# Fitting a helical minibinder to a PIN domain

The starting design is a minibinder of 63 residues in three helices, and the prediction cannot settle on how it sits against its target, a PIN domain-containing protein from Sulfolobaceae. Every structure and binding effect here comes from computation, not measurement.

Target sequence: MKYYIDTSLAIALVNEKDPNHEVALKTYPNDGKKVISKIVLAEMYSVYSRKLNLTDEELEAIVNYTLSKCGCEIEEVDLGKVIDLAIKISSKVKLKTLDLLHLSASIILDSEILSLDNEILEAKNKIRK

Starting binder: QIELDTLAQQLDTMHPMIMDVFNESEEEADRLDSSGEFKTLFRNFRKVFKRYRQVKAAIEAAQ

In silico complex, binder last:
Amino acid sequence: MKYYIDTSLAIALVNEKDPNHEVALKTYPNDGKKVISKIVLAEMYSVYSRKLNLTDEELEAIVNYTLSKCGCEIEEVDLGKVIDLAIKISSKVKLKTLDLLHLSASIILDSEILSLDNEILEAKNKIRK
Amino acid sequence: QIELDTLAQQLDTMHPMIMDVFNESEEEADRLDSSGEFKTLFRNFRKVFKRYRQVKAAIEAAQ
């Protein structure tokens, strides 16, 4: 089973003091392949850089440590196709831009999106129907 | 493999300390950052992580 991991889930999983850490542990499967797209990667850089005063190399190290602890791999995806799909499904799922892109990327990567956000999980069900 | 485990332990020790800064309010995080001790922590984390990645890649290449 291949899982697409959103940014907040990955960060909550590795940070024992995150308010959602326990939920992240319960949500995160022990088995299966865990992937992210570069969209998640970019968001993760943004999250860490807003909270920590890091050099570029320090930021890279913390981001990649997070991926390593989660067991996530970056899977390449055609961003043009992700954007096209996002536009196509937007009226059906009514997600904010980043969440819409994450869902669309997960579909293109033939993966099950995992998220702490019920709106993304509910949107996923609308597309499958 | 022993070196990889040692490096991983070092990262696992430092990461919660970095997350303490990450979890603080903006005011408290700024105060901690200005001490210089957390700048040294961030730099050391980067150095150890760089070595960890190098060792891990070498082990995987040998398999």
């Amino acid at each position: 089973m291949k899982y697409y991991i959103d940014t907040s889930l990955a960060i909550a999983l590795v940070n024992e003091k995150d308010p959602n850490h326990e939920v992240a542990l319960k949500t995160y499967p022990n088995d299966g392949k865990k992937v992210i797209s570069k969209i998640v990667l970019a968001e993760m850089y943004s999250v860490y850089s807003r909270k920590l005063n890091l050099t570029d190399e320090e930021l890279e190290a913390i981001v990649n440590y997070t991926l390593s602890k989660c067991g996530c791999e970056i899977e390449e995806v055609d961003l043009g196709k992700v954007i096209d799909l996002a536009i196509k499904i937007s009226s059906k799922v009514k997600l904010k831009t980043l969440d819409l892109l994450h869902l669309s990327a997960s579909i293109i990567l033939d993966s099950e999106i995992l998220s702490l956000d019920n709106e993304i999980l509910e949107a996923k069900n609308k597309i499958r129907k | 493999q022993i070196e990889l485990d040692t490096l991983a332990q070092q990262l696992d020790t430092m990461h919660p300390m970095i997350m303490d800064v990450f979890n603080e309010s903006e005011e408290e995080a700024d105060r901690l950052d200005s001490s210089g001790e957390f700048k040294t922590l961030f730099r050391n984390f980067r150095k150890v992580f760089k070595r960890y990645r190098q060792v891990k890649a070498a082990i995987e290449a040998a398999q």

Each step mutates the best design so far, the incumbent, and is judged against it.

## The end of helix 1 and the start of helix 3

Step 1 changes binder asparagine 23 to tryptophan, and the predicted outcome is a loss of binding. Neither version has a reliable placement on the target, so contacts cannot explain the result. The starting design remains the incumbent.

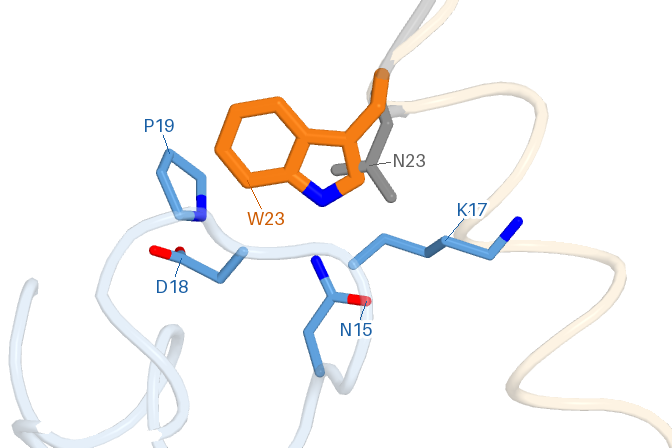
Asparagine 23 (gray, the old side chain) becomes tryptophan (orange, the new one), with target Asn15, Lys17, Asp18 and Pro19 in blue. Dashes in these pictures mark polar contacts in a single prediction; the text counts only contacts that most of the models share.

Step 2 takes phenylalanine 42 to methionine, which is beneficial for predicted binding. The binder now has a credible pose, with Met42 on its third helix resting against target Leu54 and Glu58. A flexible hydrophobic chain may fit here more easily than a rigid ring. Met42 is carried forward.

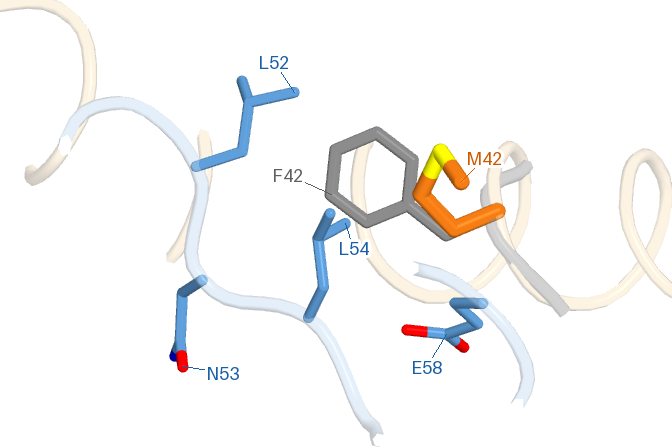
Phenylalanine 42 becomes methionine beside target Leu52, Asn53, Leu54 and Glu58.

## Helix 2 and the target's loop

In step 3, aspartate 33 to serine is computed to be strongly favorable. The aspartate already touches target Asn53 and hydrogen bonds to it. Serine does both, adds a hydrogen bond to that residue's backbone, and contacts target Leu52.

Elsewhere, the backbones of binder Phe22 and Glu24 gain hydrogen bonds to target Lys51, and binder Ala29 settles against the same lysine, while binder Asp20 loses its packing against target Lys17. The smaller, uncharged side chain plausibly lets this whole region sit closer. Ser33 joins the incumbent.

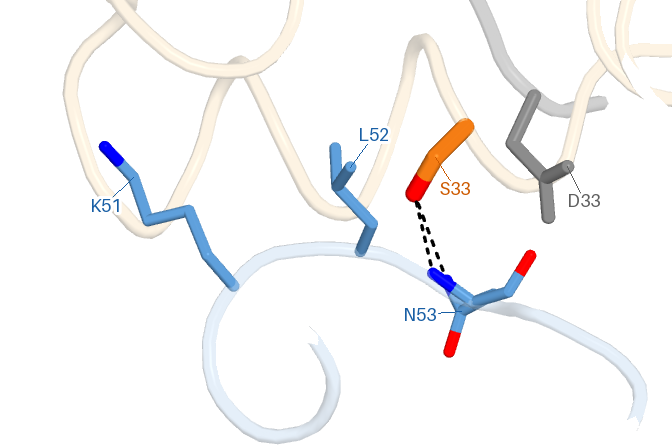
Aspartate 33 becomes serine next to target Lys51, Leu52 and Asn53.

## Along the target's helices

Step 4 turns arginine 53 to lysine on helix 3, and binding is expected to be essentially unaltered. The arginine forms a salt bridge with target Glu60, whereas lysine, despite sharing its charge, finds no lasting partner. The bridge seems to contribute little. The binder keeps Arg53.

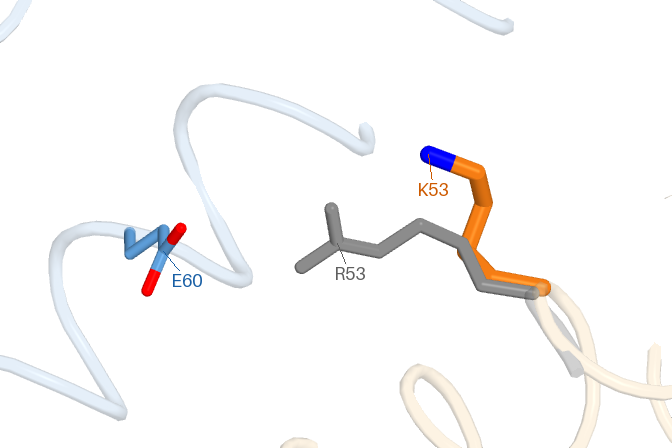
Arginine 53 becomes lysine, shown with target Glu60.

The substitution in step 5, histidine 15 to isoleucine on helix 1, is neutral for predicted affinity. Histidine lies against target Val14 and Tyr65, and isoleucine retains only the tyrosine. Binder Met19 picks up target Tyr48 while binder Ile18 lets go of target Ile62, so the packing changes may roughly cancel. His15 stays.

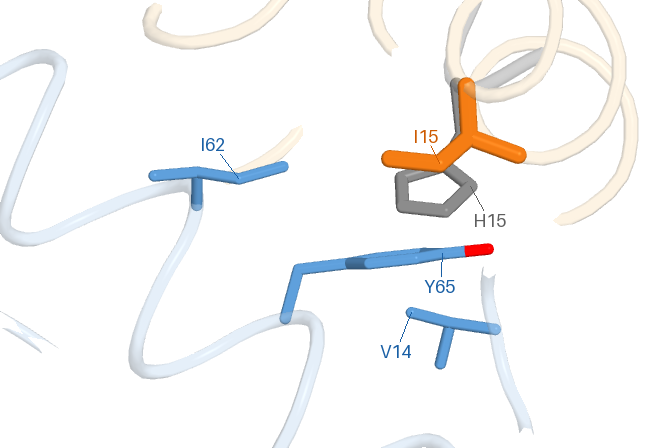
Histidine 15 becomes isoleucine among target Val14, Ile62 and Tyr65.

## Around the target's loop

Step 6 pairs valine 21 to tryptophan with aspartate 30 to serine, and modelled binding falls far below the incumbent's. Valine nestles against target Leu52, which tryptophan only grazes. At binder position 30, serine keeps the backbone hydrogen bond to target Asn53, loses the side-chain one, and adds a backbone-to-backbone bond with target Lys51.

Binder Glu26 gains a salt bridge to target Arg50, but binder Ile18 and Ser33 lose their packing against target Ile62 and Asn53, respectively. This step alone cannot divide the blame between the mutations, and neither is kept.

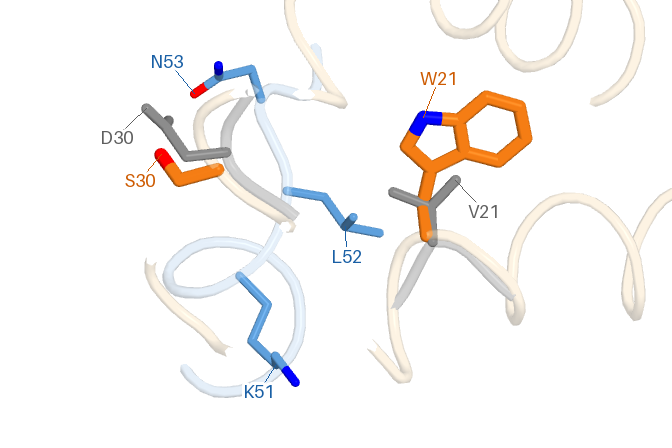
Valine 21 becomes tryptophan and aspartate 30 becomes serine around target Lys51, Leu52 and Asn53.

Step 7, lysine 39 to arginine on helix 3, brings no real change in predicted binding. Lysine just brushes target Glu58, while arginine forms a salt bridge with it and hydrogen bonds to the backbone of target Asn53. Polar groups must shed water to pair up, which may offset the gain. The incumbent stands.

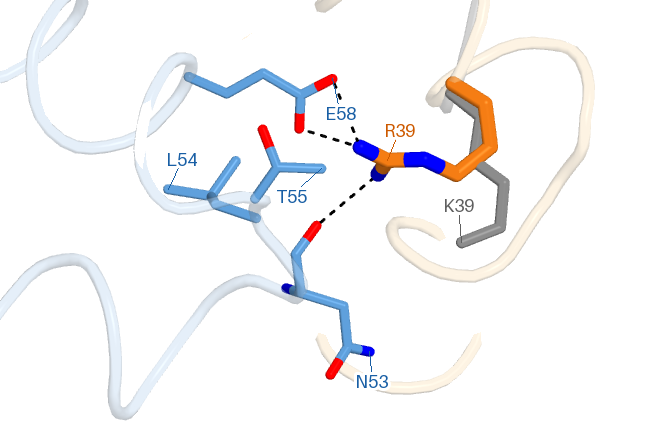
Lysine 39 becomes arginine near target Asn53, Leu54, Thr55 and Glu58.

For computed binding, step 8's glutamate 24 to alanine is neutral. This residue, in the loop after the binder's first helix, hydrogen bonds to target Lys51 through its backbone. Alanine does the same, which probably explains why the side chain matters little. Glu24 remains.

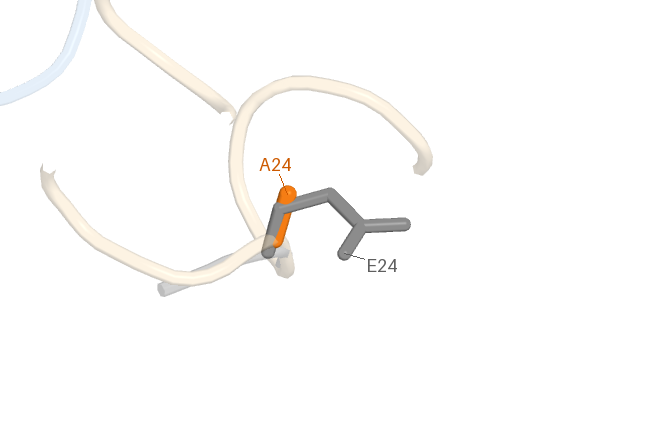
Glutamate 24 becomes alanine, with no target residue close enough to draw.

## The faces of helices 1 and 3

Step 9 combines aspartate 12 to glutamate with arginine 46 to alanine, and the prediction is favorable. Either acid at binder position 12 makes a hydrogen bond to target Tyr65 and a salt bridge to target Lys69. Binder Arg46 lies across target Glu57, Glu58 and Ala61, whereas alanine touches only Glu58. Binder Met19 also gains contact with target Tyr48.

The longer acid might reach its partners more comfortably, or removing the arginine might let the helices settle. Neither mutation is tested alone, and both are carried forward.

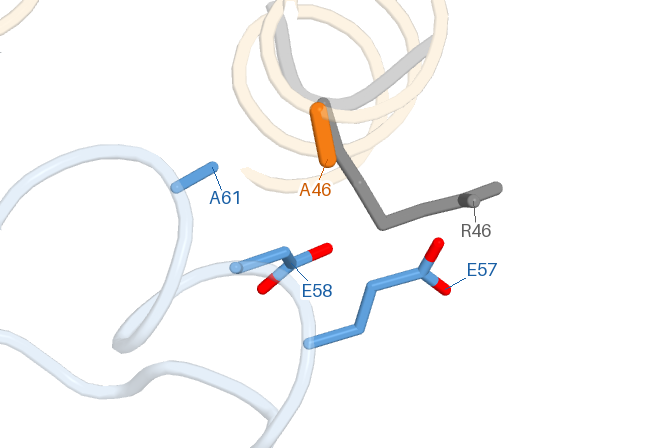
Arginine 46 becomes alanine opposite target Glu57, Glu58 and Ala61.

Given valine 21 to tryptophan by itself in step 10, expected binding is greatly diminished. Again, snug packing against target Leu52 dwindles to a glancing touch. Binder Glu24 and Ala29 lose their hold on target Lys51, and binder Met19 shifts from target Tyr48 to Ile62.

The bulky ring seems to unseat the neighboring interface, and could by itself account for the loss in step 6. Val21 stays.

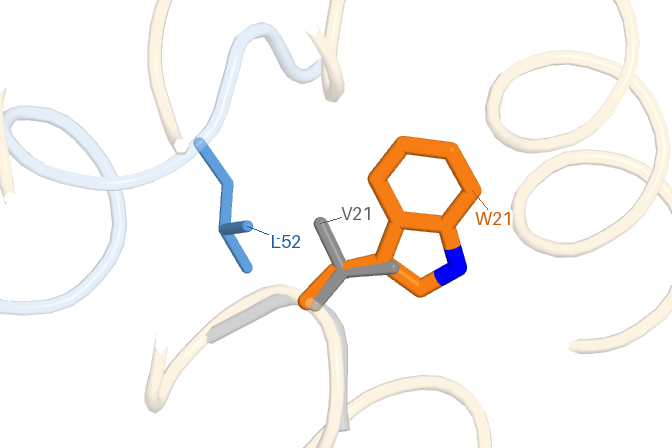
Valine 21 becomes tryptophan beside target Leu52.

## The N-terminus and helix 1

Step 11's substitution, glutamine 1 to asparagine, enhances predicted affinity. Neither residue makes a persistent contact with the target from this tip of the binder, so the interface offers no explanation. Asn1 enters the incumbent.

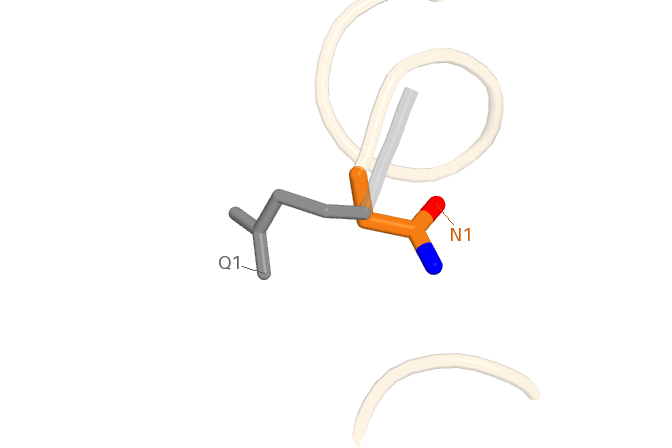
Glutamine 1 becomes asparagine, with no target residue near enough to show.

Step 12, methionine 19 to leucine, leaves modelled binding level with the incumbent's. Methionine spans target Asn15 and Tyr48, while the shorter, branched leucine reaches only Asn15. Binder Phe22 also loses touch with target Ile11. The remaining hydrophobic packing apparently suffices, but Met19 is retained.

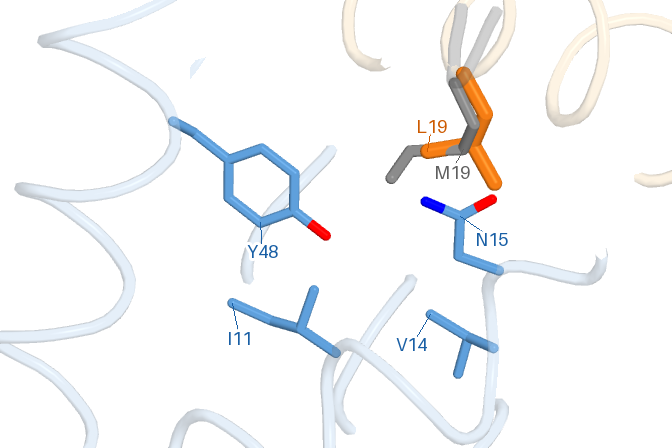
Methionine 19 becomes leucine among target Ile11, Val14, Asn15 and Tyr48.

## Along helix 3

Step 13 changes phenylalanine 49 to tyrosine and lysine 50 to glutamate, with no real change in computed binding. Both rings cover target Ala61, Asn64 and Tyr65. The lysine scarcely reaches target Glu57, and glutamate has no stable partner. Binder Arg53 loses its salt bridge to target Glu60, which again looks dispensable. Neither mutation is adopted.

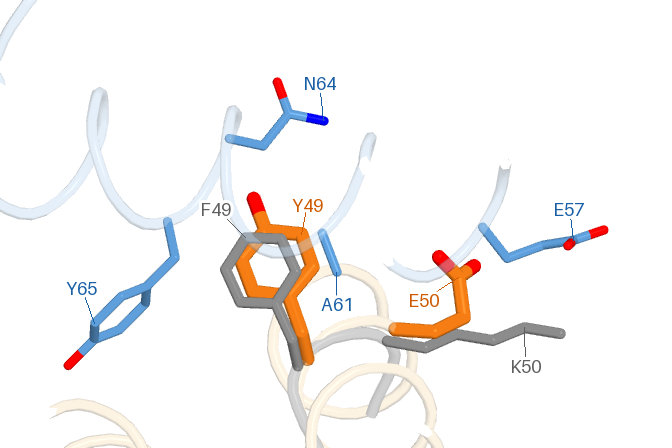
Phenylalanine 49 becomes tyrosine and lysine 50 becomes glutamate, facing target Glu57, Ala61, Asn64 and Tyr65.

In step 14, phenylalanine 38 to tryptophan is neutral for predicted binding. Both side chains lean on target Leu52 and Leu54, and tryptophan adds a hydrogen bond to the backbone of target Asn53. There appears to be room for the larger ring but little reward for it, so Phe38 stays.

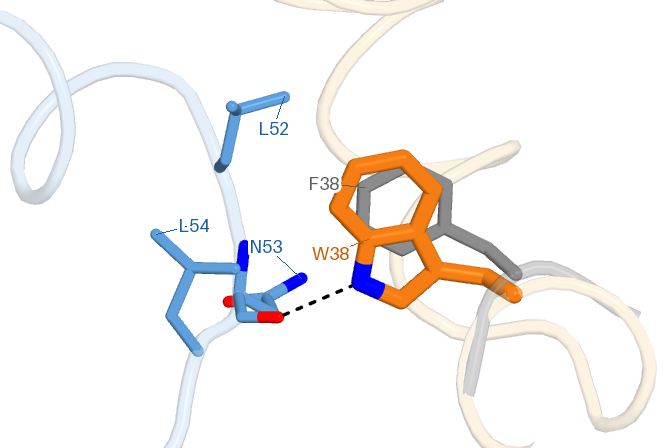
Phenylalanine 38 becomes tryptophan alongside target Leu52, Asn53 and Leu54.

Step 15, phenylalanine 49 to valine, has no appreciable effect on modelled binding. Valine keeps target Ala61 but gives up Asn64 and Tyr65. The backbone hydrogen bond from binder Arg43 to target Glu58 also goes, as does the bridge from binder Arg53 to target Glu60. Such tolerance suggests that this end of the helix bears little of the load. The incumbent keeps Phe49.

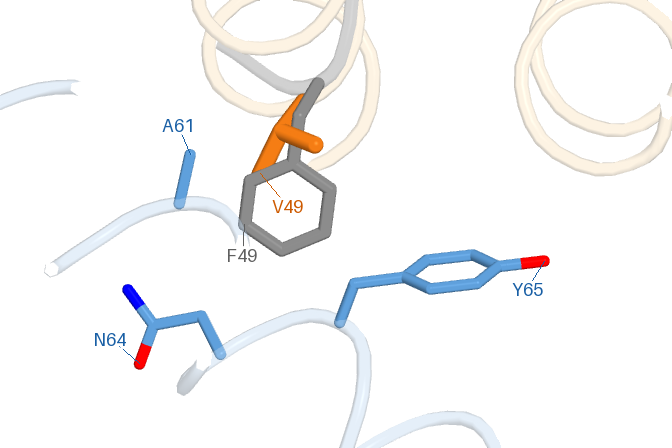
Phenylalanine 49 becomes valine opposite target Ala61, Asn64 and Tyr65.

With alanine 46 to tyrosine in step 16, binding is expected to be about the same. Alanine touches target Glu58, while tyrosine lies against target Glu57 and Ala61, and binder Arg43 loses its backbone hydrogen bond to target Glu58. Since a large ring does as well as alanine, small size at this position is unlikely to explain step 9 by itself. Ala46 remains.

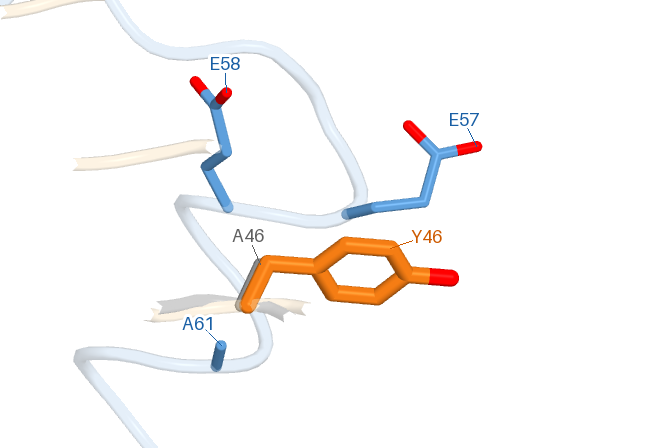
Alanine 46 becomes tyrosine near target Glu57, Glu58 and Ala61.

## The whole interface

The best design overall is the incumbent from step 11, carrying Asn1, Glu12, Ser33, Met42 and Ala46. It is predicted to bind far better than the start, and its interface is modelled with confidence.

Final binder: NIELDTLAQQLETMHPMIMDVFNESEEEADRLSSSGEFKTLMRNFAKVFKRYRQVKAAIEAAQ

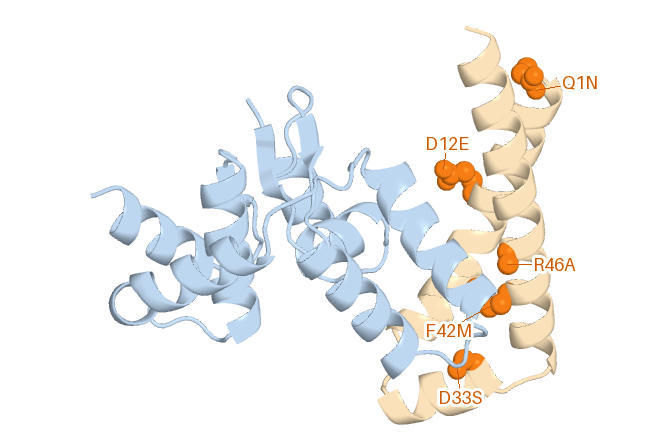
The final complex shows the target in pale blue and the binder in pale orange, with side chains that differ from the start as orange spheres.

The predictions favor a binder that fits closely around the target's stretch from Lys51 to Leu54. That means a small, neutral hydrogen-bonding residue at binder position 33, a flexible hydrophobic one at 42 and a compact one at 21. Either phenylalanine or tryptophan serves at 38. Binder Asp30, Ser33 and Ser34 hydrogen bond to target Asn53, while the backbones of binder Phe22 and Glu24 hold target Lys51.

Broad hydrophobic packing completes the modelled interface. Binder Phe22 contacts target Ile11, Val47, Tyr48 and Leu52, and binder Phe45 covers target Ala61, Ile62 and Tyr65, though neither ring is tested by mutation. Binder positions 15, 19, 24, 39, 49, 50 and 53 tolerate the replacements tried, and extra polar contacts from 38 or 39 bring no clear predicted benefit.

On the binder, the predictions favor avoiding tryptophan at 21 and aspartate at 33 above all. They also count against phenylalanine at 42 and, on the evidence of a design with no settled pose, tryptophan at 23.